# Shaping a Minibinder Against a MerR Family Regulator

The target is a MerR family transcriptional regulator from Actinomycetes, possibly a single domain of the full protein.

Target sequence: MLIGELSRRTGVNAHQLRYYEAQGLLEPDRGTSGYREYAHDDIVTVAQIRKLLDAGLSTQEIGFILPCATGADPELVPCPELLDTLRARLHGLDRHIDTLTRSRQALHDYLDATQRRVPPSGGGWADGHRIRRPGAGRPGGRQLP

The site is largely helical. Target residues Phe64, Pro67, Cys68, Val77, Cys79 and Pro80 form a nonpolar patch, with the polar Gln60, Glu81 and Glu27 also within the binder's reach.

Starting binder, 68 residues: MPFSNEEMTKILKILRYHTREGNLRIAKKNYKLARRYAAEIKDPEIRRLYREAKREYLEAERRARAAQ

Computed backbone of the complex, before any changes:
Amino acid sequence: MLIGELSRRTGVNAHQLRYYEAQGLLEPDRGTSGYREYAHDDIVTVAQIRKLLDAGLSTQEIGFILPCATGADPELVPCPELLDTLRARLHGLDRHIDTLTRSRQALHDYLDATQRRVPPSGGGWADGHRIRRPGAGRPGGRQLP
Amino acid sequence: MPFSNEEMTKILKILRYHTREGNLRIAKKNYKLARRYAAEIKDPEIRRLYREAKREYLEAERRARAAQ
């Protein structure tokens, strides 16, 4: 199949597919016409590339992991270097989760403390000083990783 | 070359592992990847590792082909 059909079948635009080829992740054949021709198995290869990218691996890491793939499933032929790479990546994700969890808790504590200064519905401040903030509803602007 | 010295070392170790295990389909893909950038390997230790891994792979492929 040509790059346009591979793009349509995988949902990956042609620019990205050419980038994967440039990184050595795809190796199309030359047909009798001289155009790049992708095999049906390249649909599976692109699906595996997307899954590994979603897992946070670089295209370079995917380059040496991908030969160990047996299909689109997360099943890989094991070797020590592959397992070490996957374990190191998983450990890095666990550290990132811990950092985000601490940040979430810190924000929650600020919100709780700040809300204690907001009067209940219809009430005013008793004897405290109020810092007036004009109608500053924020849209939900939290960015996720 | 899109690979650091550490990444190229991993490619070559994976190549050697699968060559020695007889996983020649996998070894071939790693060999083609390493060969593509072989001229850009500047570190002498990694160049030596490439030559050794290449020799082992080509010998294994030759033996497998002769057994057909």

The binder meets this surface with two helices and an N-terminal loop. Every structure and binding change described here comes from computation, with nothing measured at the bench. Each round makes one mutation in the parent sequence, meaning the best design so far, and is judged against it.

## 1. Y17F

Tyr17, in the binder's first helix, rests against target Cys79 and Pro80. Removing its hydroxyl with Y17F leaves the ranking about the same. Phe17 keeps both contacts, suggesting that the ring does the packing. The parent sequence retains tyrosine.

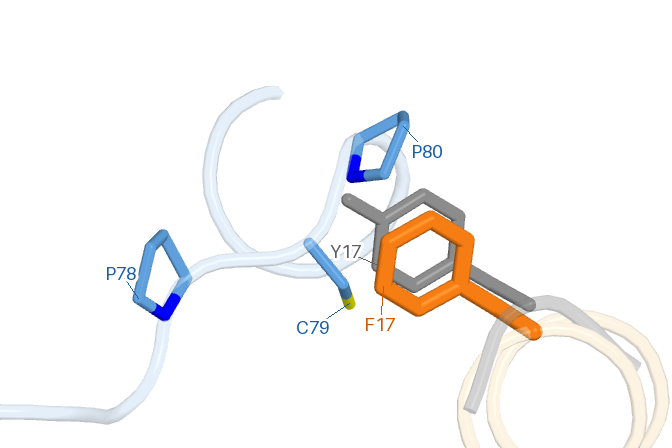
Y17F, with the old side chain in gray, the new one in orange, and target Pro78, Cys79 and Pro80 in blue. In every panel, a dashed line is a polar contact in that particular model; the text counts only contacts that most of the models share.

## 2. I14L

Ile14, also in the first helix, contacts target Phe64, Cys79 and Glu81. I14L moves its branch one carbon outward. The design ranks worse and cannot be placed reliably on the target. Because the two residues are isomers, shape probably matters here beyond hydrophobicity alone. Ile14 stays.

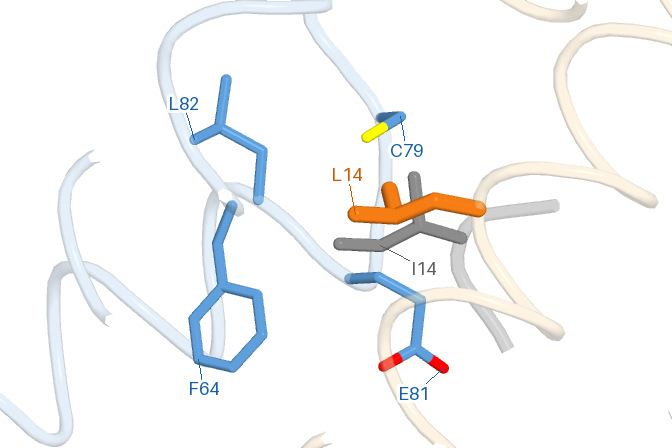
I14L beside target Phe64, Cys79, Glu81 and Leu82.

## 3. K32R

In the binder's second helix, Lys32 forms a salt bridge with target Glu27. With K32R, predicted affinity holds steady. Arginine makes the same bridge, so either positive group appears to serve, and the mutation is not kept.

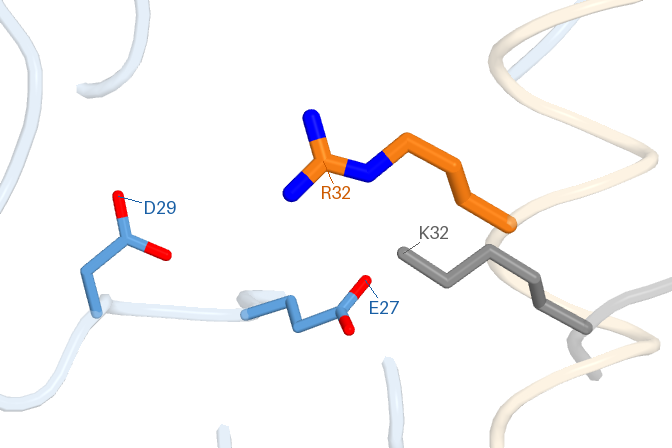
K32R with target Glu27 and Asp29.

## 4. R25E

R25E reverses the charge of a second-helix residue that only grazes target Pro67 and Ala69. The variant ranks level with the parent sequence. Glu25 has no lasting target contact, and although some contacts shift elsewhere, a positive charge here seems dispensable. Arg25 remains.

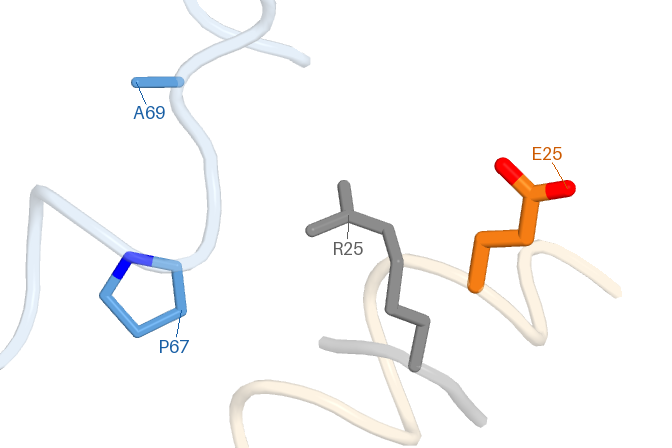
R25E near target Pro67 and Ala69.

## 5. F3Y

Phe3, in the binder's N-terminal loop, lies against target Gln60, and F3Y adds a hydroxyl to its ring. Predicted affinity rises, and Tyr3 enters the parent sequence. The ring still lies against Gln60, so the contacts do not explain the gain. A more polar aromatic may simply suit this polar part of the site.

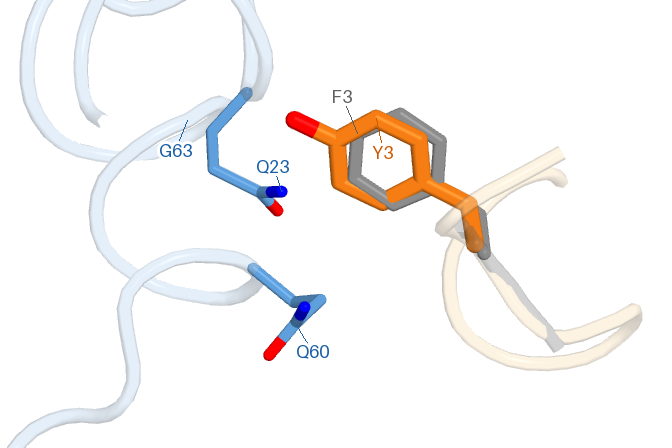
F3Y with target Gln23, Gln60 and Gly63.

## 6. I26W

Ile26 projects from the second helix toward target Pro67, Cys68 and Val77, touching each. I26W substitutes a large indole ring. The design ranks far worse, and no dependable binding pose emerges. The likely cause is crowding in a space that fits a compact aliphatic group. The mutation is dropped.

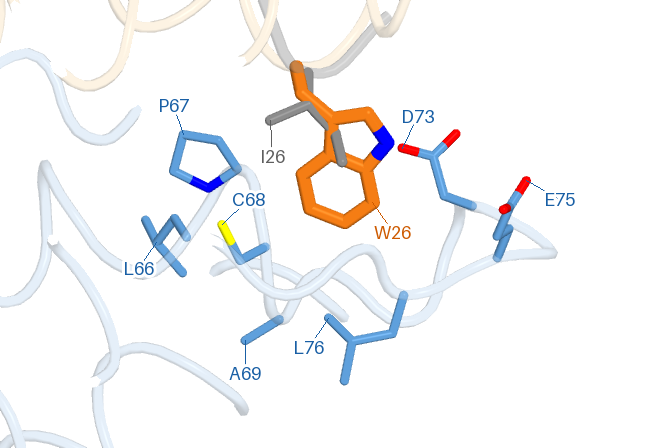
I26W among target Leu66, Pro67, Cys68, Ala69, Asp73, Glu75 and Leu76.

## 7. Y3M

Y3M replaces the binder's loop tyrosine, which leans on target Gln60, with a flexible thioether chain. Predicted affinity falls, and the binder's placement becomes uncertain. Both phenylalanine and tyrosine support a defined pose, suggesting that a flat ring helps seat this loop. Tyr3 stays.

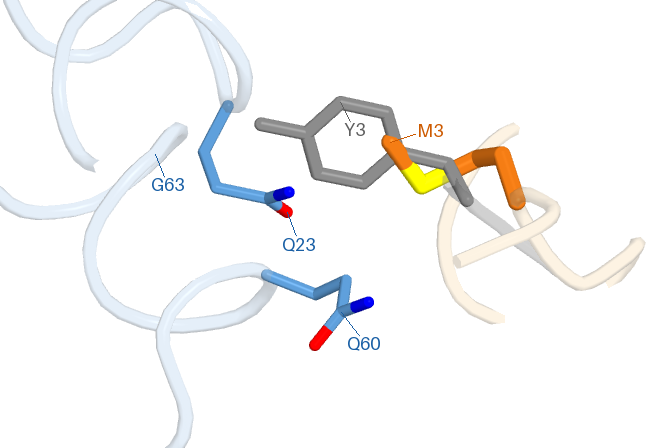
Y3M beside target Gln23, Gln60 and Gly63.

## 8. E7H

Glu7, early in the first helix, also touches target Gln60. After E7H, the ranking is essentially unchanged. His7 hydrogen-bonds to Gln60 and contacts both it and target Phe64, while binder Tyr3 and Tyr37 gain hydrogen bonds to the target backbone. Such bonds may only repay the cost of displacing water. The parent sequence keeps Glu7.

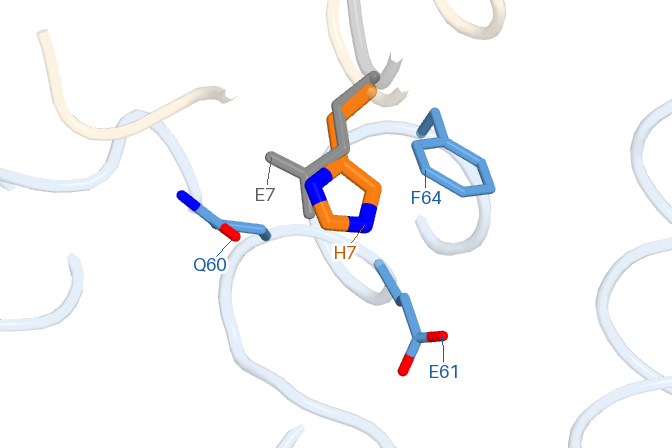
E7H with target Gln60, Glu61 and Phe64.

## 9. K13N

Lys13 of the first helix lies alongside target Glu81, and K13N makes it shorter and neutral. This round brings no real change in predicted affinity. Asn13 keeps the contact and adds a hydrogen bond to Glu81, perhaps offsetting the lost charge attraction. Lys13 is retained.

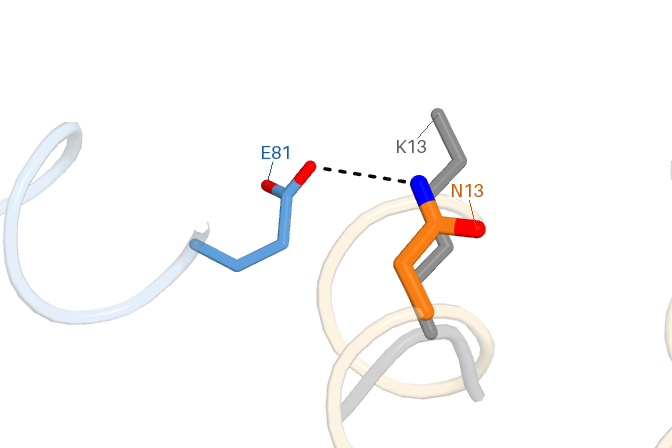
K13N next to target Glu81.

## 10. K29R

Lys29, in the second helix, rests on target Pro67. K29R preserves the charge but broadens the tip, and the design ranks worse. Arg29 still touches Pro67, and binder Tyr3 and Tyr37 gain hydrogen bonds to the target backbone, so the contacts leave the loss unexplained. Lysine stays.

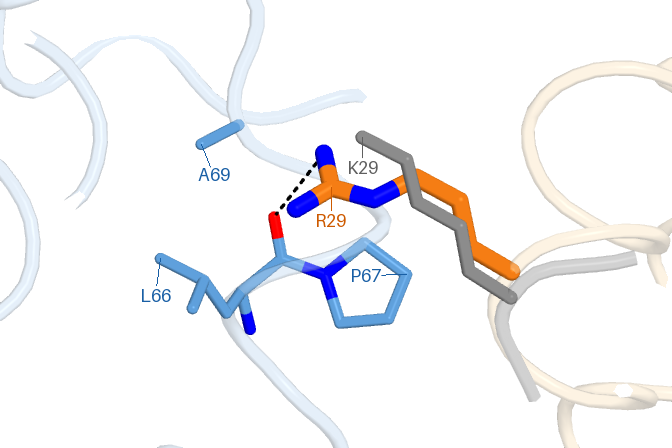
K29R near target Leu66, Pro67 and Ala69.

## 11. N30L

The neighboring binder residue, Asn30, holds a polar amide against target Pro67. N30L puts a hydrocarbon of similar size in its place. The variant ranks better and becomes the parent sequence.

Leu30 contacts target Phe64 as well as Pro67. Neither of those side chains offers an amide a good hydrogen-bond partner, so leucine probably covers them at a lower desolvation cost. Elsewhere, binder Pro2 and Leu33 reach target Gln23 and Gly24, respectively, and binder Tyr3 hydrogen-bonds to the Gln23 backbone.

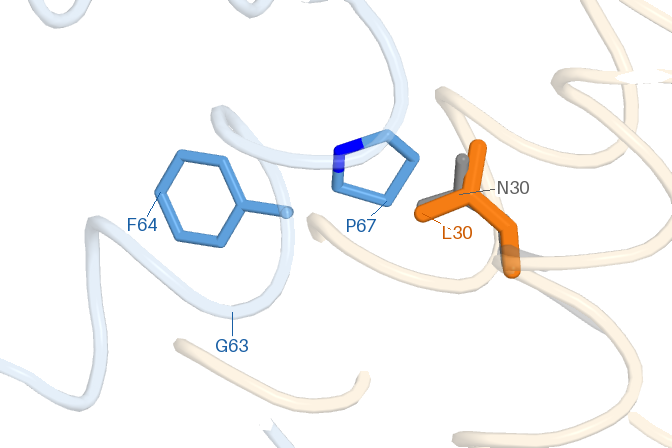
N30L with target Gly63, Phe64 and Pro67.

## 12. I14M

I14M gives the first helix a longer, unbranched side chain where Ile14 meets target Phe64, Cys79 and Glu81. Predicted affinity rises sharply, and Met14 is carried forward.

Methionine touches the same residues, but its flexibility may let it fit them more closely. The surrounding interface also adjusts. Binder Tyr3 moves its hydrogen bond from the backbone of target Gln23 to that of Gln60 and now touches Phe64. Binder Lys10 gains a hydrogen bond to target Thr85, while binder Pro2 and Glu7 draw back from Gln23 and Gln60. These shifts may contribute to the gain.

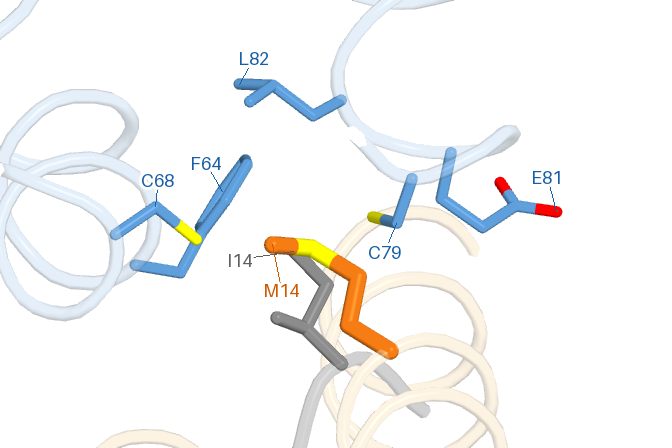
I14M among target Phe64, Cys68, Cys79, Glu81 and Leu82.

## 13. H18F

His18, in the first helix, brushes target Cys68, Val77, Pro78 and Cys79. With H18F, the design ranks about the same. Phe18 settles more firmly against Cys68, Val77 and Cys79, yet the added nonpolar contact brings no evident benefit. His18 remains.

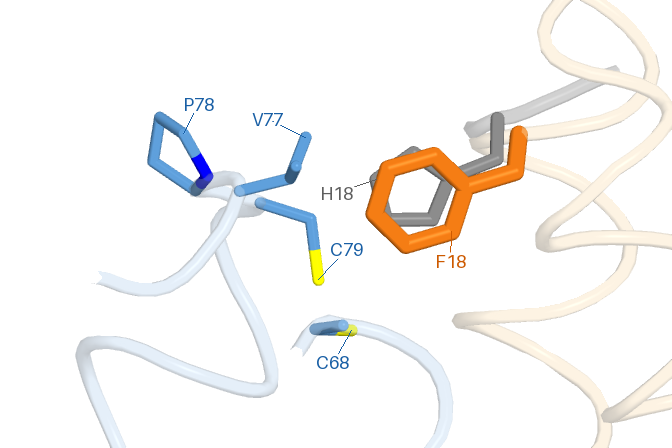
H18F beside target Cys68, Val77, Pro78 and Cys79.

## 14. E7H

E7H returns in a parent sequence whose Glu7 only skims target Gln60 and Phe64. Again, predicted affinity hardly moves. His7 now lies against Phe64 without the earlier hydrogen bond to Gln60. A tie in both backgrounds suggests that this position contributes little, and Glu7 stays.

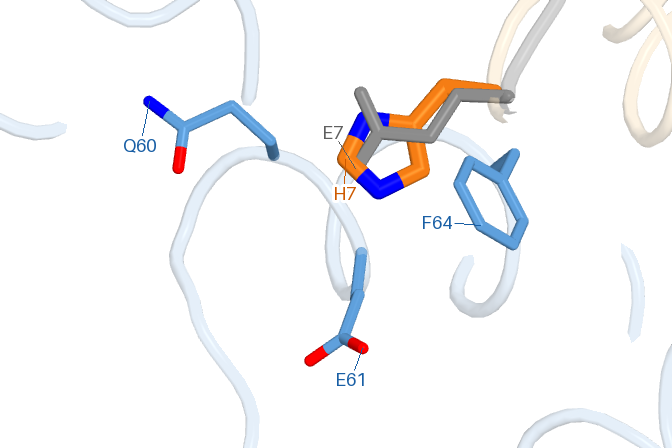
E7H near target Gln60, Glu61 and Phe64.

## 15. R16Q

Arg16 sits in the first helix without any persistent target contact. Neutralizing it through R16Q makes no appreciable difference to the ranking. Gln16 likewise stays clear of the target, as expected for a position outside the interface. The parent sequence is unchanged.

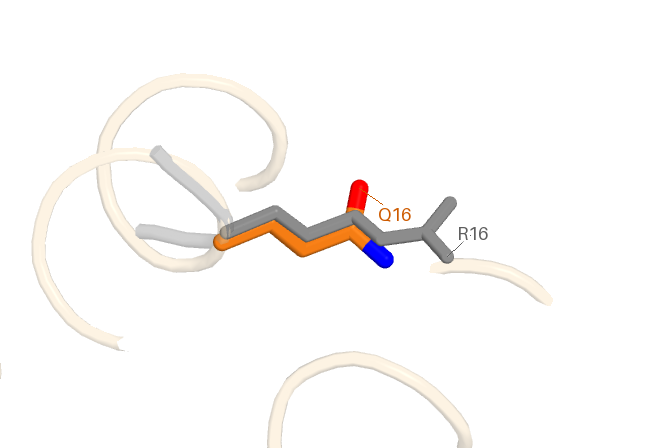
R16Q, with no target residue close enough to be drawn.

## 16. R36K

Arg36, in the second helix, makes only glancing contact with target Gly24 at this stage. The R36K variant ranks on a par with the parent sequence. Lys36 forms a salt bridge with target Glu27, but competition from water may limit the value of this peripheral ion pair. Arg36 is kept.

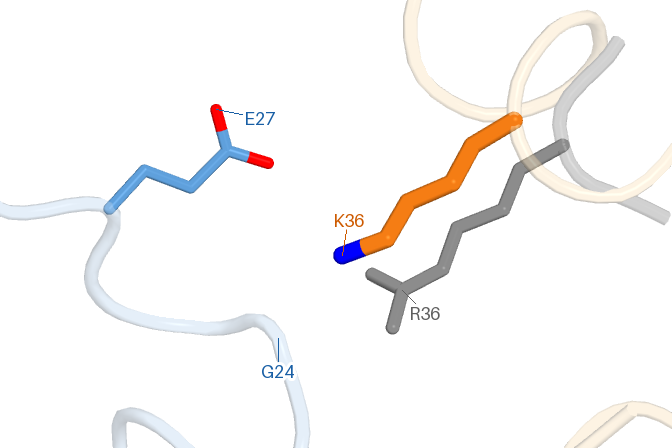
R36K with target Gly24 and Glu27.

## 17. R25I

R25I places a branched hydrocarbon where binder Arg25 lightly touches target Pro67 and Ala69. Predicted affinity falls, and Ile25 finds no stable partner on the target. Since glutamate is tolerated here, losing the positive charge is an unlikely cause. This helical position may instead prefer a polar side chain facing solvent. Arg25 stays.

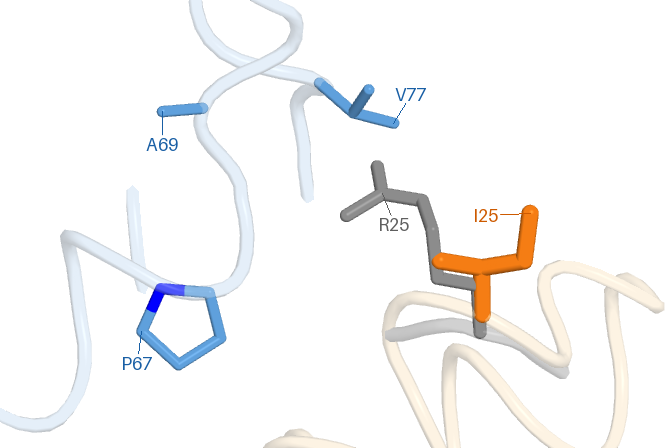
R25I near target Pro67, Ala69 and Val77.

## 18. M14F

M14F introduces a rigid ring where binder Met14 contacts target Phe64, Cys79 and Glu81. The design ranks far worse and is set aside.

Phe14 keeps those partners and even reaches target Leu82. However, binder Tyr3 loses its Phe64 contact and returns its hydrogen bond from target Gln60 to Gln23, while binder Lys10 loses its bond to target Thr85. The bulky ring seems to undo the arrangement that methionine allows.

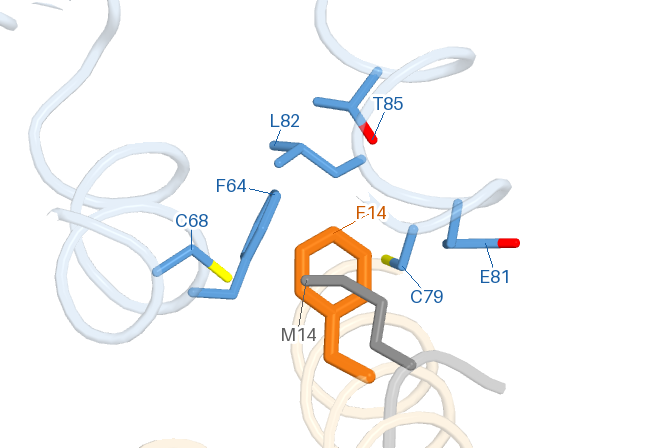
M14F among target Phe64, Cys68, Cys79, Glu81, Leu82 and Thr85.

## 19. M14L

M14L shortens and branches the same binder side chain, which sits against target Phe64, Cys79 and Glu81. Predicted affinity falls steeply, and, as in round 2, leucine yields no reliable pose. Its forked end may fit poorly in a space that tolerates isoleucine's branch near the backbone and favors methionine's slender chain. Met14 stays.

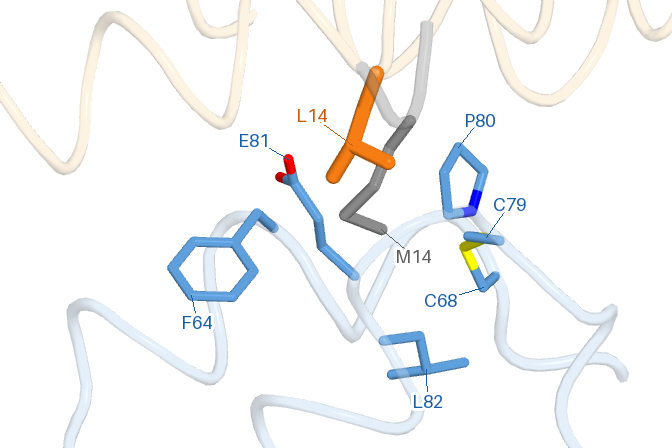
M14L with target Phe64, Cys68, Cys79, Pro80, Glu81 and Leu82.

## The resulting design

The best design carries F3Y/I14M/N30L. It ranks far better than the starting binder, and its interface is predicted with confidence.

Final sequence: MPYSNEEMTKILKMLRYHTREGNLRIAKKLYKLARRYAAEIKDPEIRRLYREAKREYLEAERRARAAQ

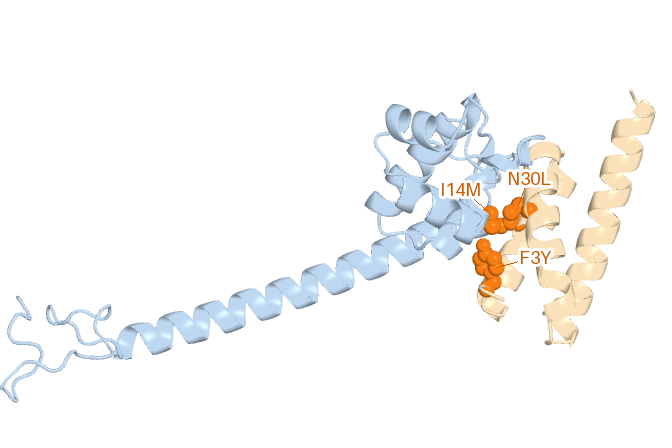
The final complex, with the target in pale blue, the binder in pale orange, and the F3Y/I14M/N30L side chains as orange spheres.

## What this target wants from a binder

The predictions favor well-fitted nonpolar packing around target Phe64, supplied by binder Tyr3, Ile11, Met14, Leu30 and Leu33. Position 14 does best with slender, flexible methionine. Position 30 prefers leucine to a polar amide, and position 3 favors an aromatic ring, especially tyrosine.

Around this center, compact binder Ile26 covers target Pro67, Cys68 and Val77, and binder Lys29 also rests on Pro67. Either tyrosine or phenylalanine at binder position 17 covers target Cys79 and Pro80. Binder Lys10 and Lys13 meet target Glu81, with Lys10 also bonding to Thr85, although asparagine serves about as well at 13.

The predictions disfavor leucine or phenylalanine at binder position 14, tryptophan at 26, methionine at 3, arginine at 29 and isoleucine at 25. Extra hydrogen bonds, packing or salt bridges from positions 7, 13, 18 and 36 leave predicted affinity about where it is, so side-chain fit around the central patch deserves attention first.